Researcher: The target is a cupin type-2 domain-containing protein from the Microgenomates group, possibly a single domain of it: MNHKENIDTLPTEQIHDGTAFVKRLVRVGKKNGRLQTFNYAWIKKGGQLESHAHPDGIEYYYFLSGSGKMLLDKDWLDVNSGDFVIVPPKTTHSLKNPHNEDLKFLTIRTLLT

The starting design is a 72-residue minibinder: MSNLSRKELREVFIMIIEIIFGAFTGEIDEEEMTKQFKQFSPKQQEMYLEIMGDFKEALENDDDDDDDDDDI

The predicted pose of the binder on its target:
Amino acid sequence: MNHKENIDTLPTEQIHDGTAFVKRLVRVGKKNGRLQTFNYAWIKKGGQLESHAHPDGIEYYYFLSGSGKMLLDKDWLDVNSGDFVIVPPKTTHSLKNPHNEDLKFLTIRTLLT
Amino acid sequence: MSNLSRKELREVFIMIIEIIFGAFTGEIDEEEMTKQFKQFSPKQQEMYLEIMGDFKEALENDDDDDDDDDDI
Repeated sequence: MNHKENIDTLPTEQIHDGTAFVKRLVRVGKKNGRLQTFNYAWIKKGGQLESHAHPDGIEYYYFLSGSGKMLLDKDWLDVNSGDFVIVPPKTTHSLKNPHNEDLKFLTIRTLLT
Repeated sequence: MSNLSRKELREVFIMIIEIIFGAFTGEIDEEEMTKQFKQFSPKQQEMYLEIMGDFKEALENDDDDDDDDDDI
């Protein structure tokens, strides 16, 4: 039921067989309208979020702390705390953390309409 | 209808992030959020309200749906 949540109590999942970790704040699938997911994620030193794409949605990244490199199709971007990145549908993207500090960020995925 | 500029989208989603993340951390400045919302265009306000409505509904319908894949 609706109640106050603390992010520290959410389970941590390791994803992509790598050093990427996620807490899923919203896990609702496509049946609840436009909002699909809301995640808090981080990548440890030398880790990565493996290359992938989402065919039906737009994904928004907001970087909370740390820095790293993000691939959007064929373009590599430097990403830093405070950066906001829009990932259009069918855009191949990945994320690397070559630095010592954890790269922490939020993702929101929405349907096109 | 939802043809917001990149800047307008950024403004809306940063506010959405601050509200949703703040709800989980307990850190929300309601006065600042109200001021920011009032400065949004009608299209920005519409998008904000739609996403926040979906968020509320997701909280009420919490864990019976399919698990997502490993992607984020």

Where does it sit?

Modeller: Every structure and outcome here comes from prediction, not from experiment. Binder helix 1 lies across a largely hydrophobic strand surface that includes target F38, Y60, Y62, F84, L106 and I108. Helix 3 meets target V26, V28, R34 and L35, and an aspartate-rich tail runs past target R27 and K31 to end at binder I72. Each round is compared with the incumbent, the best design so far.

Researcher: What does A23→K/I51→E/D68→W/I72→T do?

Modeller: It underperforms badly in silico, with no reliable bound arrangement. Binder I51 originally rests on target L35, and I72 among target I15, V22, N39, L49 and F105, while A23 and D68 only graze the surface. Making both isoleucines polar could cost hydrophobic contact, but no replacement is tested alone.

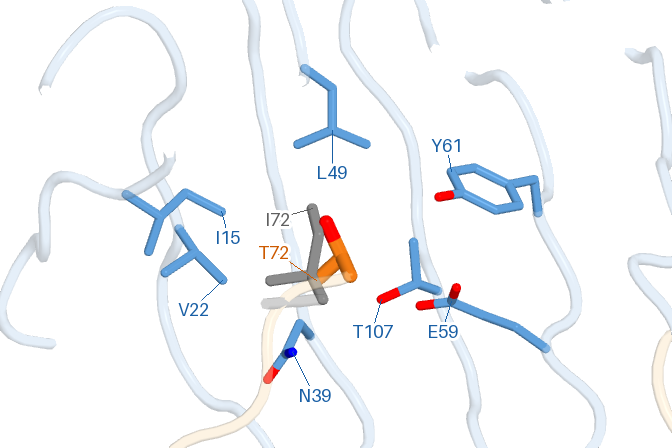
I72→T near target I15, V22, N39 and L49, with the old side chain gray, the new one orange and target residues blue. Only one of the repeated predictions is pictured each time, with dashes for its possible hydrogen bonds; the text goes by what most predictions agree on, which may be fewer bonds.

Researcher: And S2→D/R10→L/A58→V/I72→S?

Modeller: Predicted affinity falls sharply, and the binder's placement becomes uncertain. Leucine cannot reproduce binder R10's hydrogen bond to the target G82 backbone, valine may crowd target V28, and serine offers little packing at 72. Binder S2 has no lasting contact to lose. The cause stays unresolved.

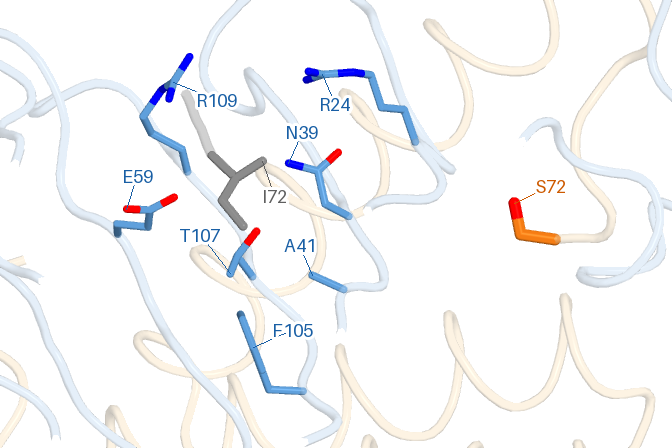
I72→S near target N39, E59 and F105.

Researcher: What about M47→L/I72→V?

Modeller: The pair is predicted to be tolerated, without displacing the incumbent. Binder residue 47 brushes target R34 either way. V72 keeps none of isoleucine's steady contacts, and binder D65 loses its salt bridge to target K31, so those tail interactions appear dispensable.

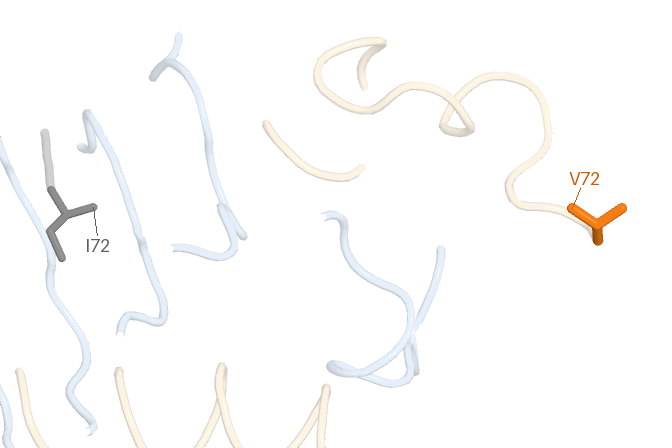
I72→V, with no target residue near enough to be drawn.

Researcher: How does A23→Y/E57→N fare?

Modeller: It outperforms the start in silico and becomes the incumbent. Where alanine only grazes target E5, binder Y23 lies against target M1, H3 and K4 and hydrogen-bonds to the H3 and K4 backbones. N57 gives up a faint contact with target N32. Tyrosine's reach plausibly explains the gain, though the replacements are not separated.

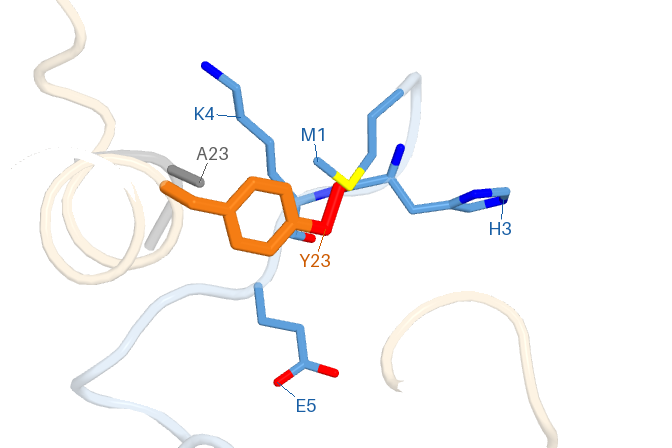
A23→Y beside target M1, H3, K4 and E5.

Researcher: What happens with I51→T/I72→Y?

Modeller: Computed binding goes down steeply, leaving no dependable model of the complex. In the incumbent, binder I51 leans on target R34, and I72 occupies its mostly hydrophobic niche. Threonine may offer too little nonpolar surface, or tyrosine too much bulk.

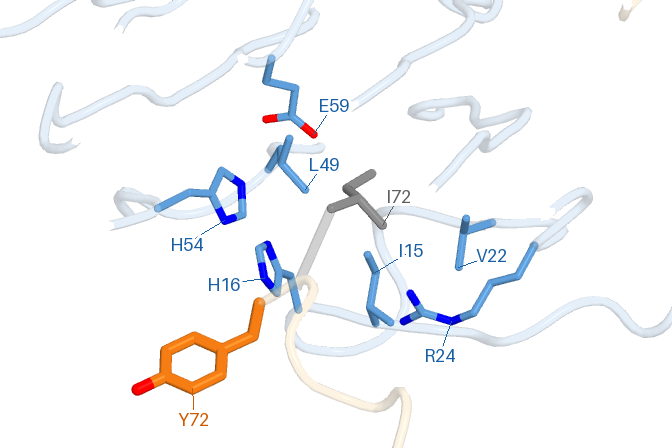
I72→Y near target I15, V22, L49 and H54.

Researcher: And I20→V?

Modeller: That is predicted to be damaging. Valine still touches target F38, but binder I17 loses that ring, F13 loses target T110, and I14 loses target F84. Hydrogen bonds gained elsewhere do not compensate. Removing one carbon seems to change how all of helix 1 sits.

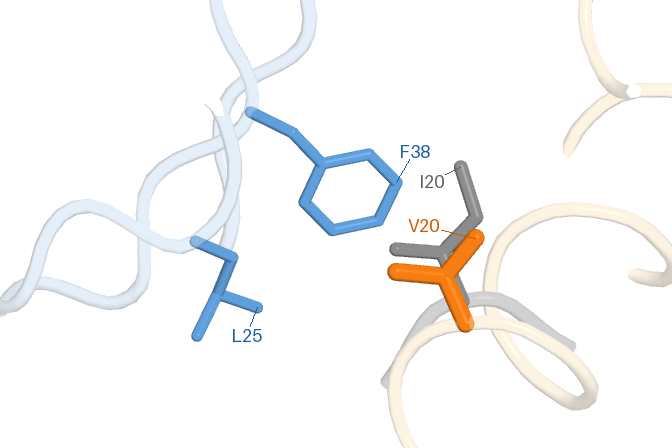
I20→V beside target L25 and F38.

Researcher: What does D70→E do?

Modeller: Predicted affinity holds steady, and the incumbent stays. Either acid hydrogen-bonds to target R24 through the binder's backbone, which probably explains why side-chain length matters little.

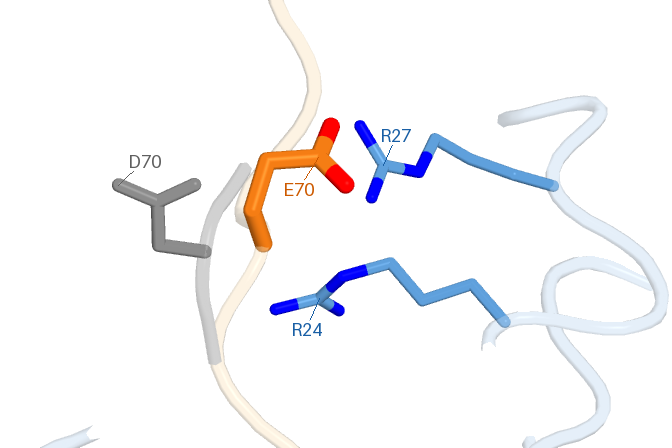
D70→E beside target R24 and R27.

Researcher: How about F24→M?

Modeller: It underperforms in silico. Binder F24, on helix 1, covers target E5, L10 and L25 and shares a backbone hydrogen bond with target I7. Methionine touches I7 and L25 but loses the rest, while binder I17 and F21 both slip off target F38. A rigid ring may brace this end of the helix better than a flexible chain.

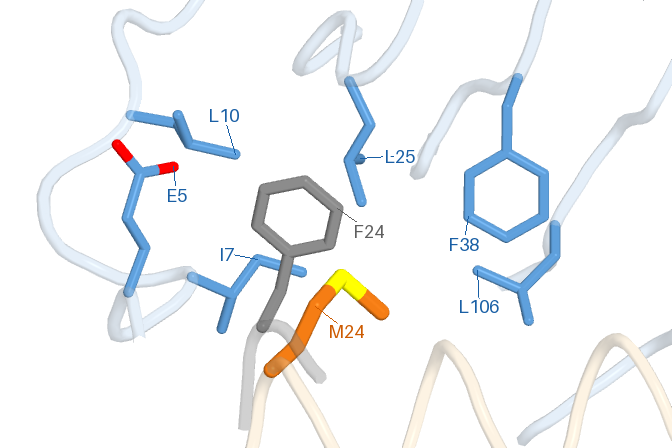
F24→M near target E5, I7, L10 and L25.

Researcher: And R6→Y/I51→K?

Modeller: This is predicted to be severely damaging, with no trustworthy placement. Binder R6 sits against target I86, and I51 against target R34. Lysine would put a positive charge near that arginine, but tyrosine at 6 could also be responsible.

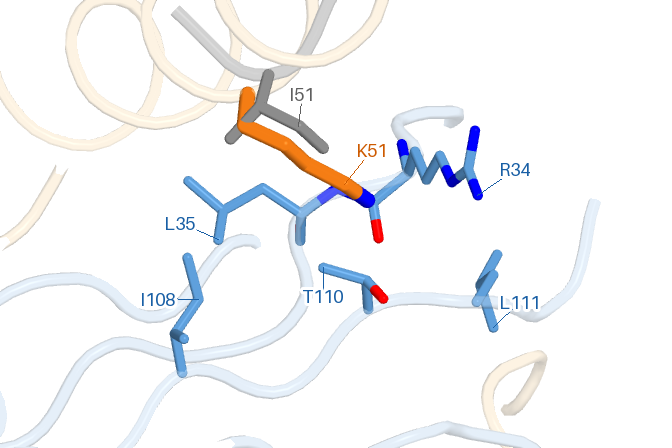
I51→K near target R34, L35 and I108.

Researcher: What comes of D66→G?

Modeller: Computed binding is essentially unchanged, so it is not kept. The tail loses D66's contact with target K30, while binder D63 gains a salt bridge to target K31. A repetitive acidic loop can apparently trade one contact for another.

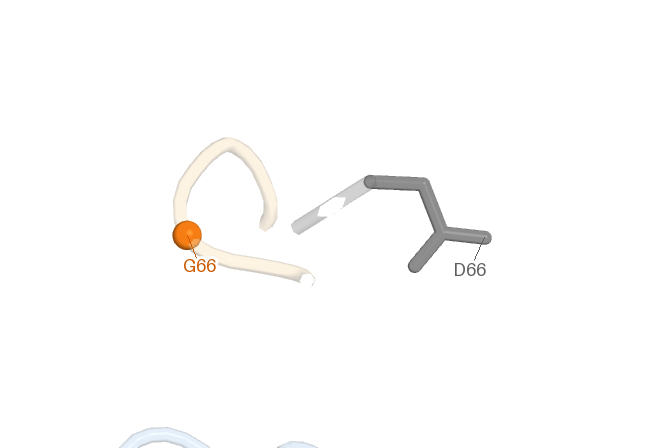
D66→G, with no target residue within drawing range.

Researcher: And L9→F?

Modeller: Predicted affinity falls. Binder L9 lightly touches target Y60, F84 and I86, whereas phenylalanine only skims Y60. Binder E18 gains a hydrogen bond to target Y62, but R6, F13 and I17 lose target I86, T110 and L106, respectively. The ring may shift helix 1 without finding useful packing itself.

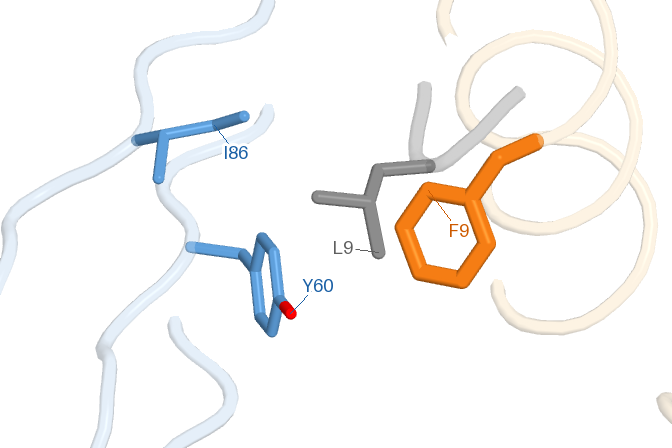
L9→F beside target Y60 and I86.

Researcher: What about R10→Y/I51→Q?

Modeller: Computed binding goes far down, and the complex is poorly defined. The pair removes binder R10, which lies on target F84 and hydrogen-bonds to its backbone, and I51, which contacts target R34. Every polar replacement at 51 so far accompanies a large loss, though always alongside other changes.

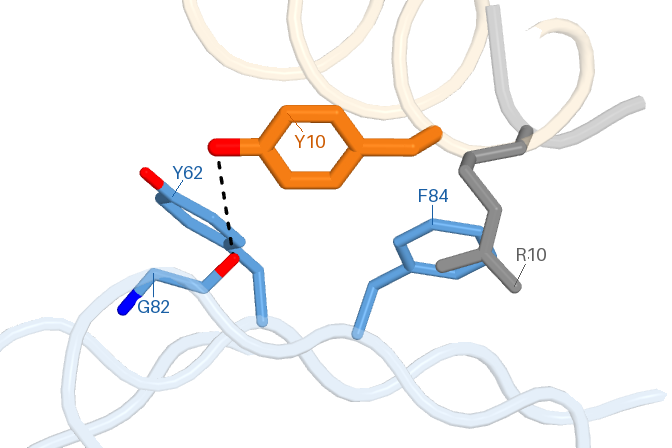
R10→Y near target Y62, G82 and F84.

Researcher: How does D64→S do?

Modeller: It performs on a par with the incumbent in silico and is not adopted. Neither side chain holds the target steadily. Binder Y23 loses its hydrogen bond to target H3, and I72 its contact with target V22, at no evident cost.

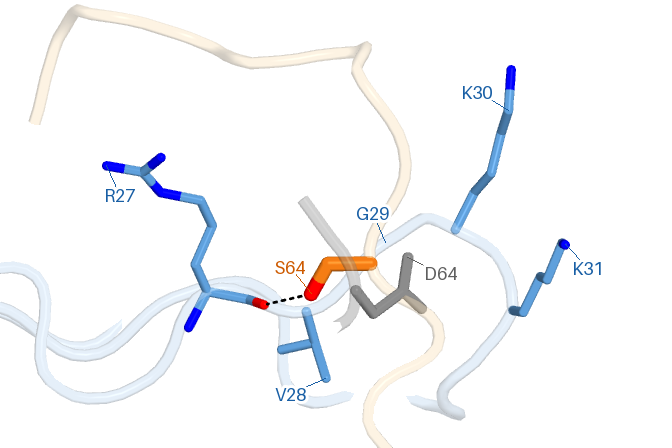
D64→S near target R27, K30 and K31.

Researcher: And I14→Y/I20→L/F21→V/D54→M?

Modeller: Predicted affinity plunges, and no convincing complex emerges. Binder I14 normally covers target Y62 and F84, I20 meets target F38, and F21 reaches target I7, F38, Y40, L64 and L106. Valine probably underfills that last site. Methionine also cannot replace binder D54's hydrogen bonds to the target R34 and L35 backbones, leaving several possible causes.

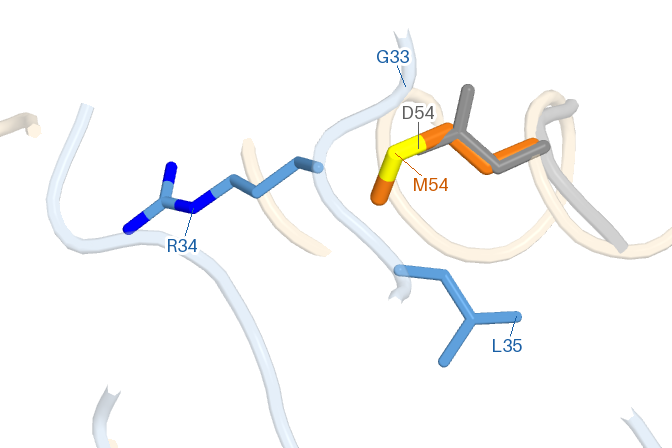
D54→M beside target G33, R34 and L35.

Researcher: What does I17→W/K56→F do?

Modeller: It underperforms heavily in silico. Binder I17 fits among target F38, Y62, L106 and I108; tryptophan retains only F38 and L106, and binder F21 loses target F38 and L64. Position 56 has no steady contact either way, so excess bulk at 17 is the likelier explanation.

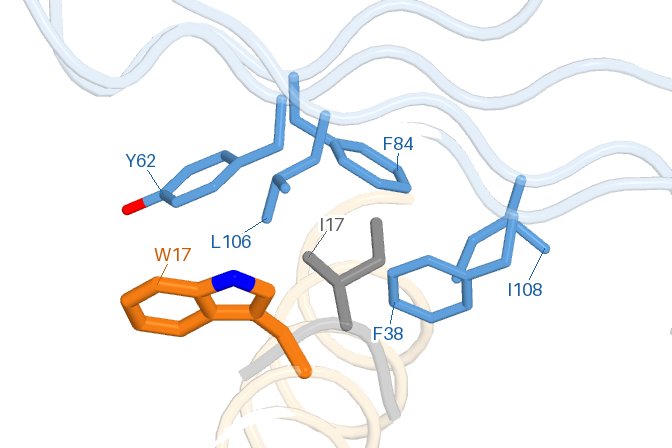
I17→W among target F38, Y62, L106 and I108.

Researcher: And R6→N/N61→F/D68→I/D71→E?

Modeller: The set is predicted to be strongly damaging. Yet the tail gains contacts: binder I68 settles on target R27, V28 and G29, E71 adds a backbone hydrogen bond to target R109, and D70 forms salt bridges with target R24 and R27. F61 stays off the interface. Meanwhile, binder N6 hardly reaches target I86, and F21 loses target F38. Those helix 1 losses may matter more, but the contacts do not explain so large a drop.

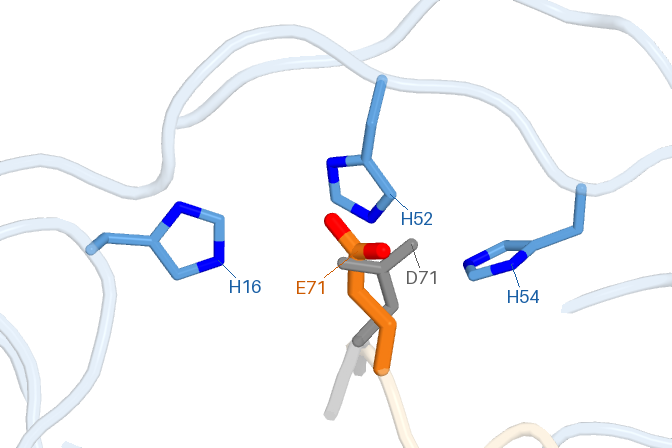
D71→E near target H16, H52 and H54.

Researcher: What happens with F13→M?

Modeller: Predicted affinity rises, making this the incumbent. Methionine keeps phenylalanine's contacts with target Y60, F84 and I108 but drops T110. Binder T25 gains target I7, while R6 leaves target I86. A flexible side chain may seat helix 1 more comfortably, although the contacts alone give no clear reason.

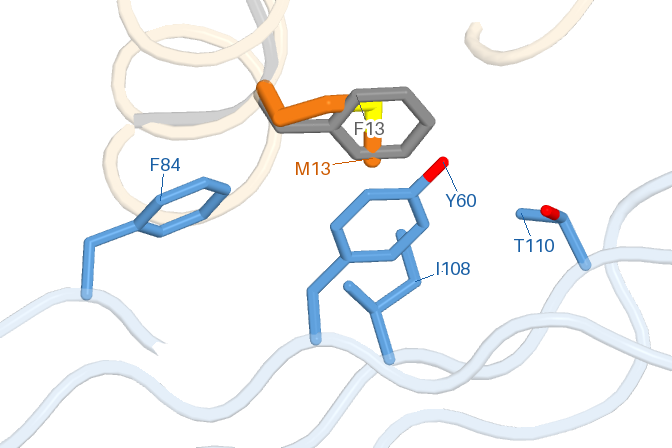
F13→M among target Y60, F84, I108 and T110.

Researcher: How about M13→S/F21→R/E50→R/I72→M?

Modeller: Computed binding goes down drastically, with the binder's position unresolved. Serine would remove most of the packing at 13, and R21 would bring charge into a hydrophobic site. R50 turns a salt bridge with target R34 into likely repulsion, while M72 reshapes the tail's tip. Their contributions cannot be separated.

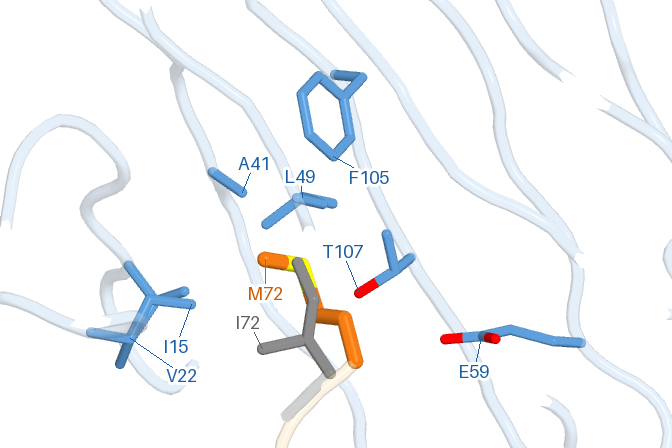
I72→M near target I15, V22, L49 and F105.

Researcher: And E18→F/F21→W/D68→V/I72→V?

Modeller: The combination is predicted to be advantageous and becomes the incumbent. Binder F18 packs against target Y62, replacing a hydrogen bond. W21 keeps phenylalanine's partners and adds target L25. V68 finds target R27 and V28, where aspartate has no stable contact. V72 retains only target I15 for packing, with backbone hydrogen bonds to target H16 and H52. Broader hydrophobic coverage may explain the gain, but no single replacement earns the credit.

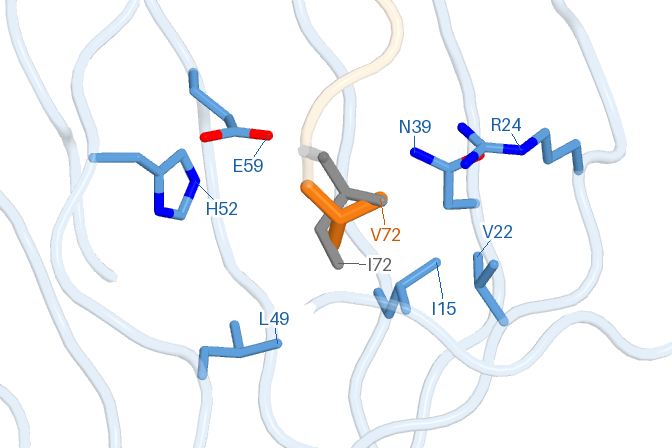
I72→V near target I15, V22 and H52.

Researcher: Which design is best overall?

Modeller: This incumbent, carrying F13→M/E18→F/F21→W/A23→Y/E57→N/D68→V/I72→V. It far outperforms the start in silico, with a confidently modelled interface.

Its sequence is: MSNLSRKELREVMIMIIFIIWGYFTGEIDEEEMTKQFKQFSPKQQEMYLEIMGDFKNALENDDDDDDVDDDV

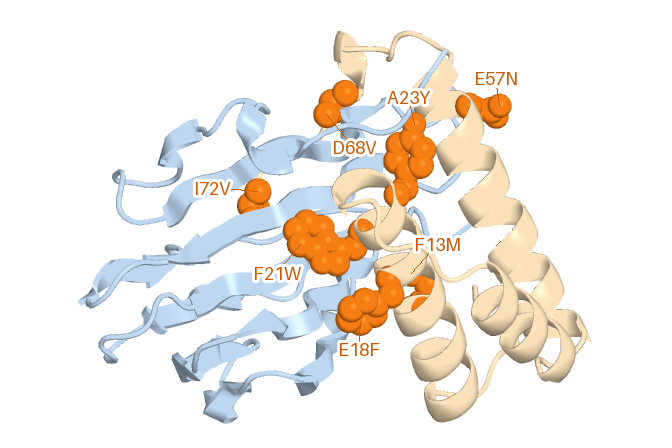
The whole final complex, with the target pale blue, the binder pale orange and side chains that differ from the start as orange spheres.

Researcher: What does this target want from a binder?

Modeller: The predictions favor a closely fitted hydrophobic face on helix 1. That means methionine at binder 13 against target Y60, F84 and I108, isoleucines at 14, 17 and 20 across target F84, Y62 and F38, and phenylalanine at 24 beside target L25. Aromatics at 18, 21 and 23 also feature in the improved designs, though only tested in combinations.

On helix 3, they favor keeping I51 and the acids E50 and D54 by the target's R34–L35 segment, again on evidence from combined replacements. The acidic tail complements target R24 and R27, but tolerates several changes, and extra contacts there do not ensure better predicted binding.

They disfavor added bulk at binder 9, shortening 20 and losing the ring at 24. Less certainly, they argue against tryptophan at 17, replacing R10, small or charged residues at 21, and polar residues at 51.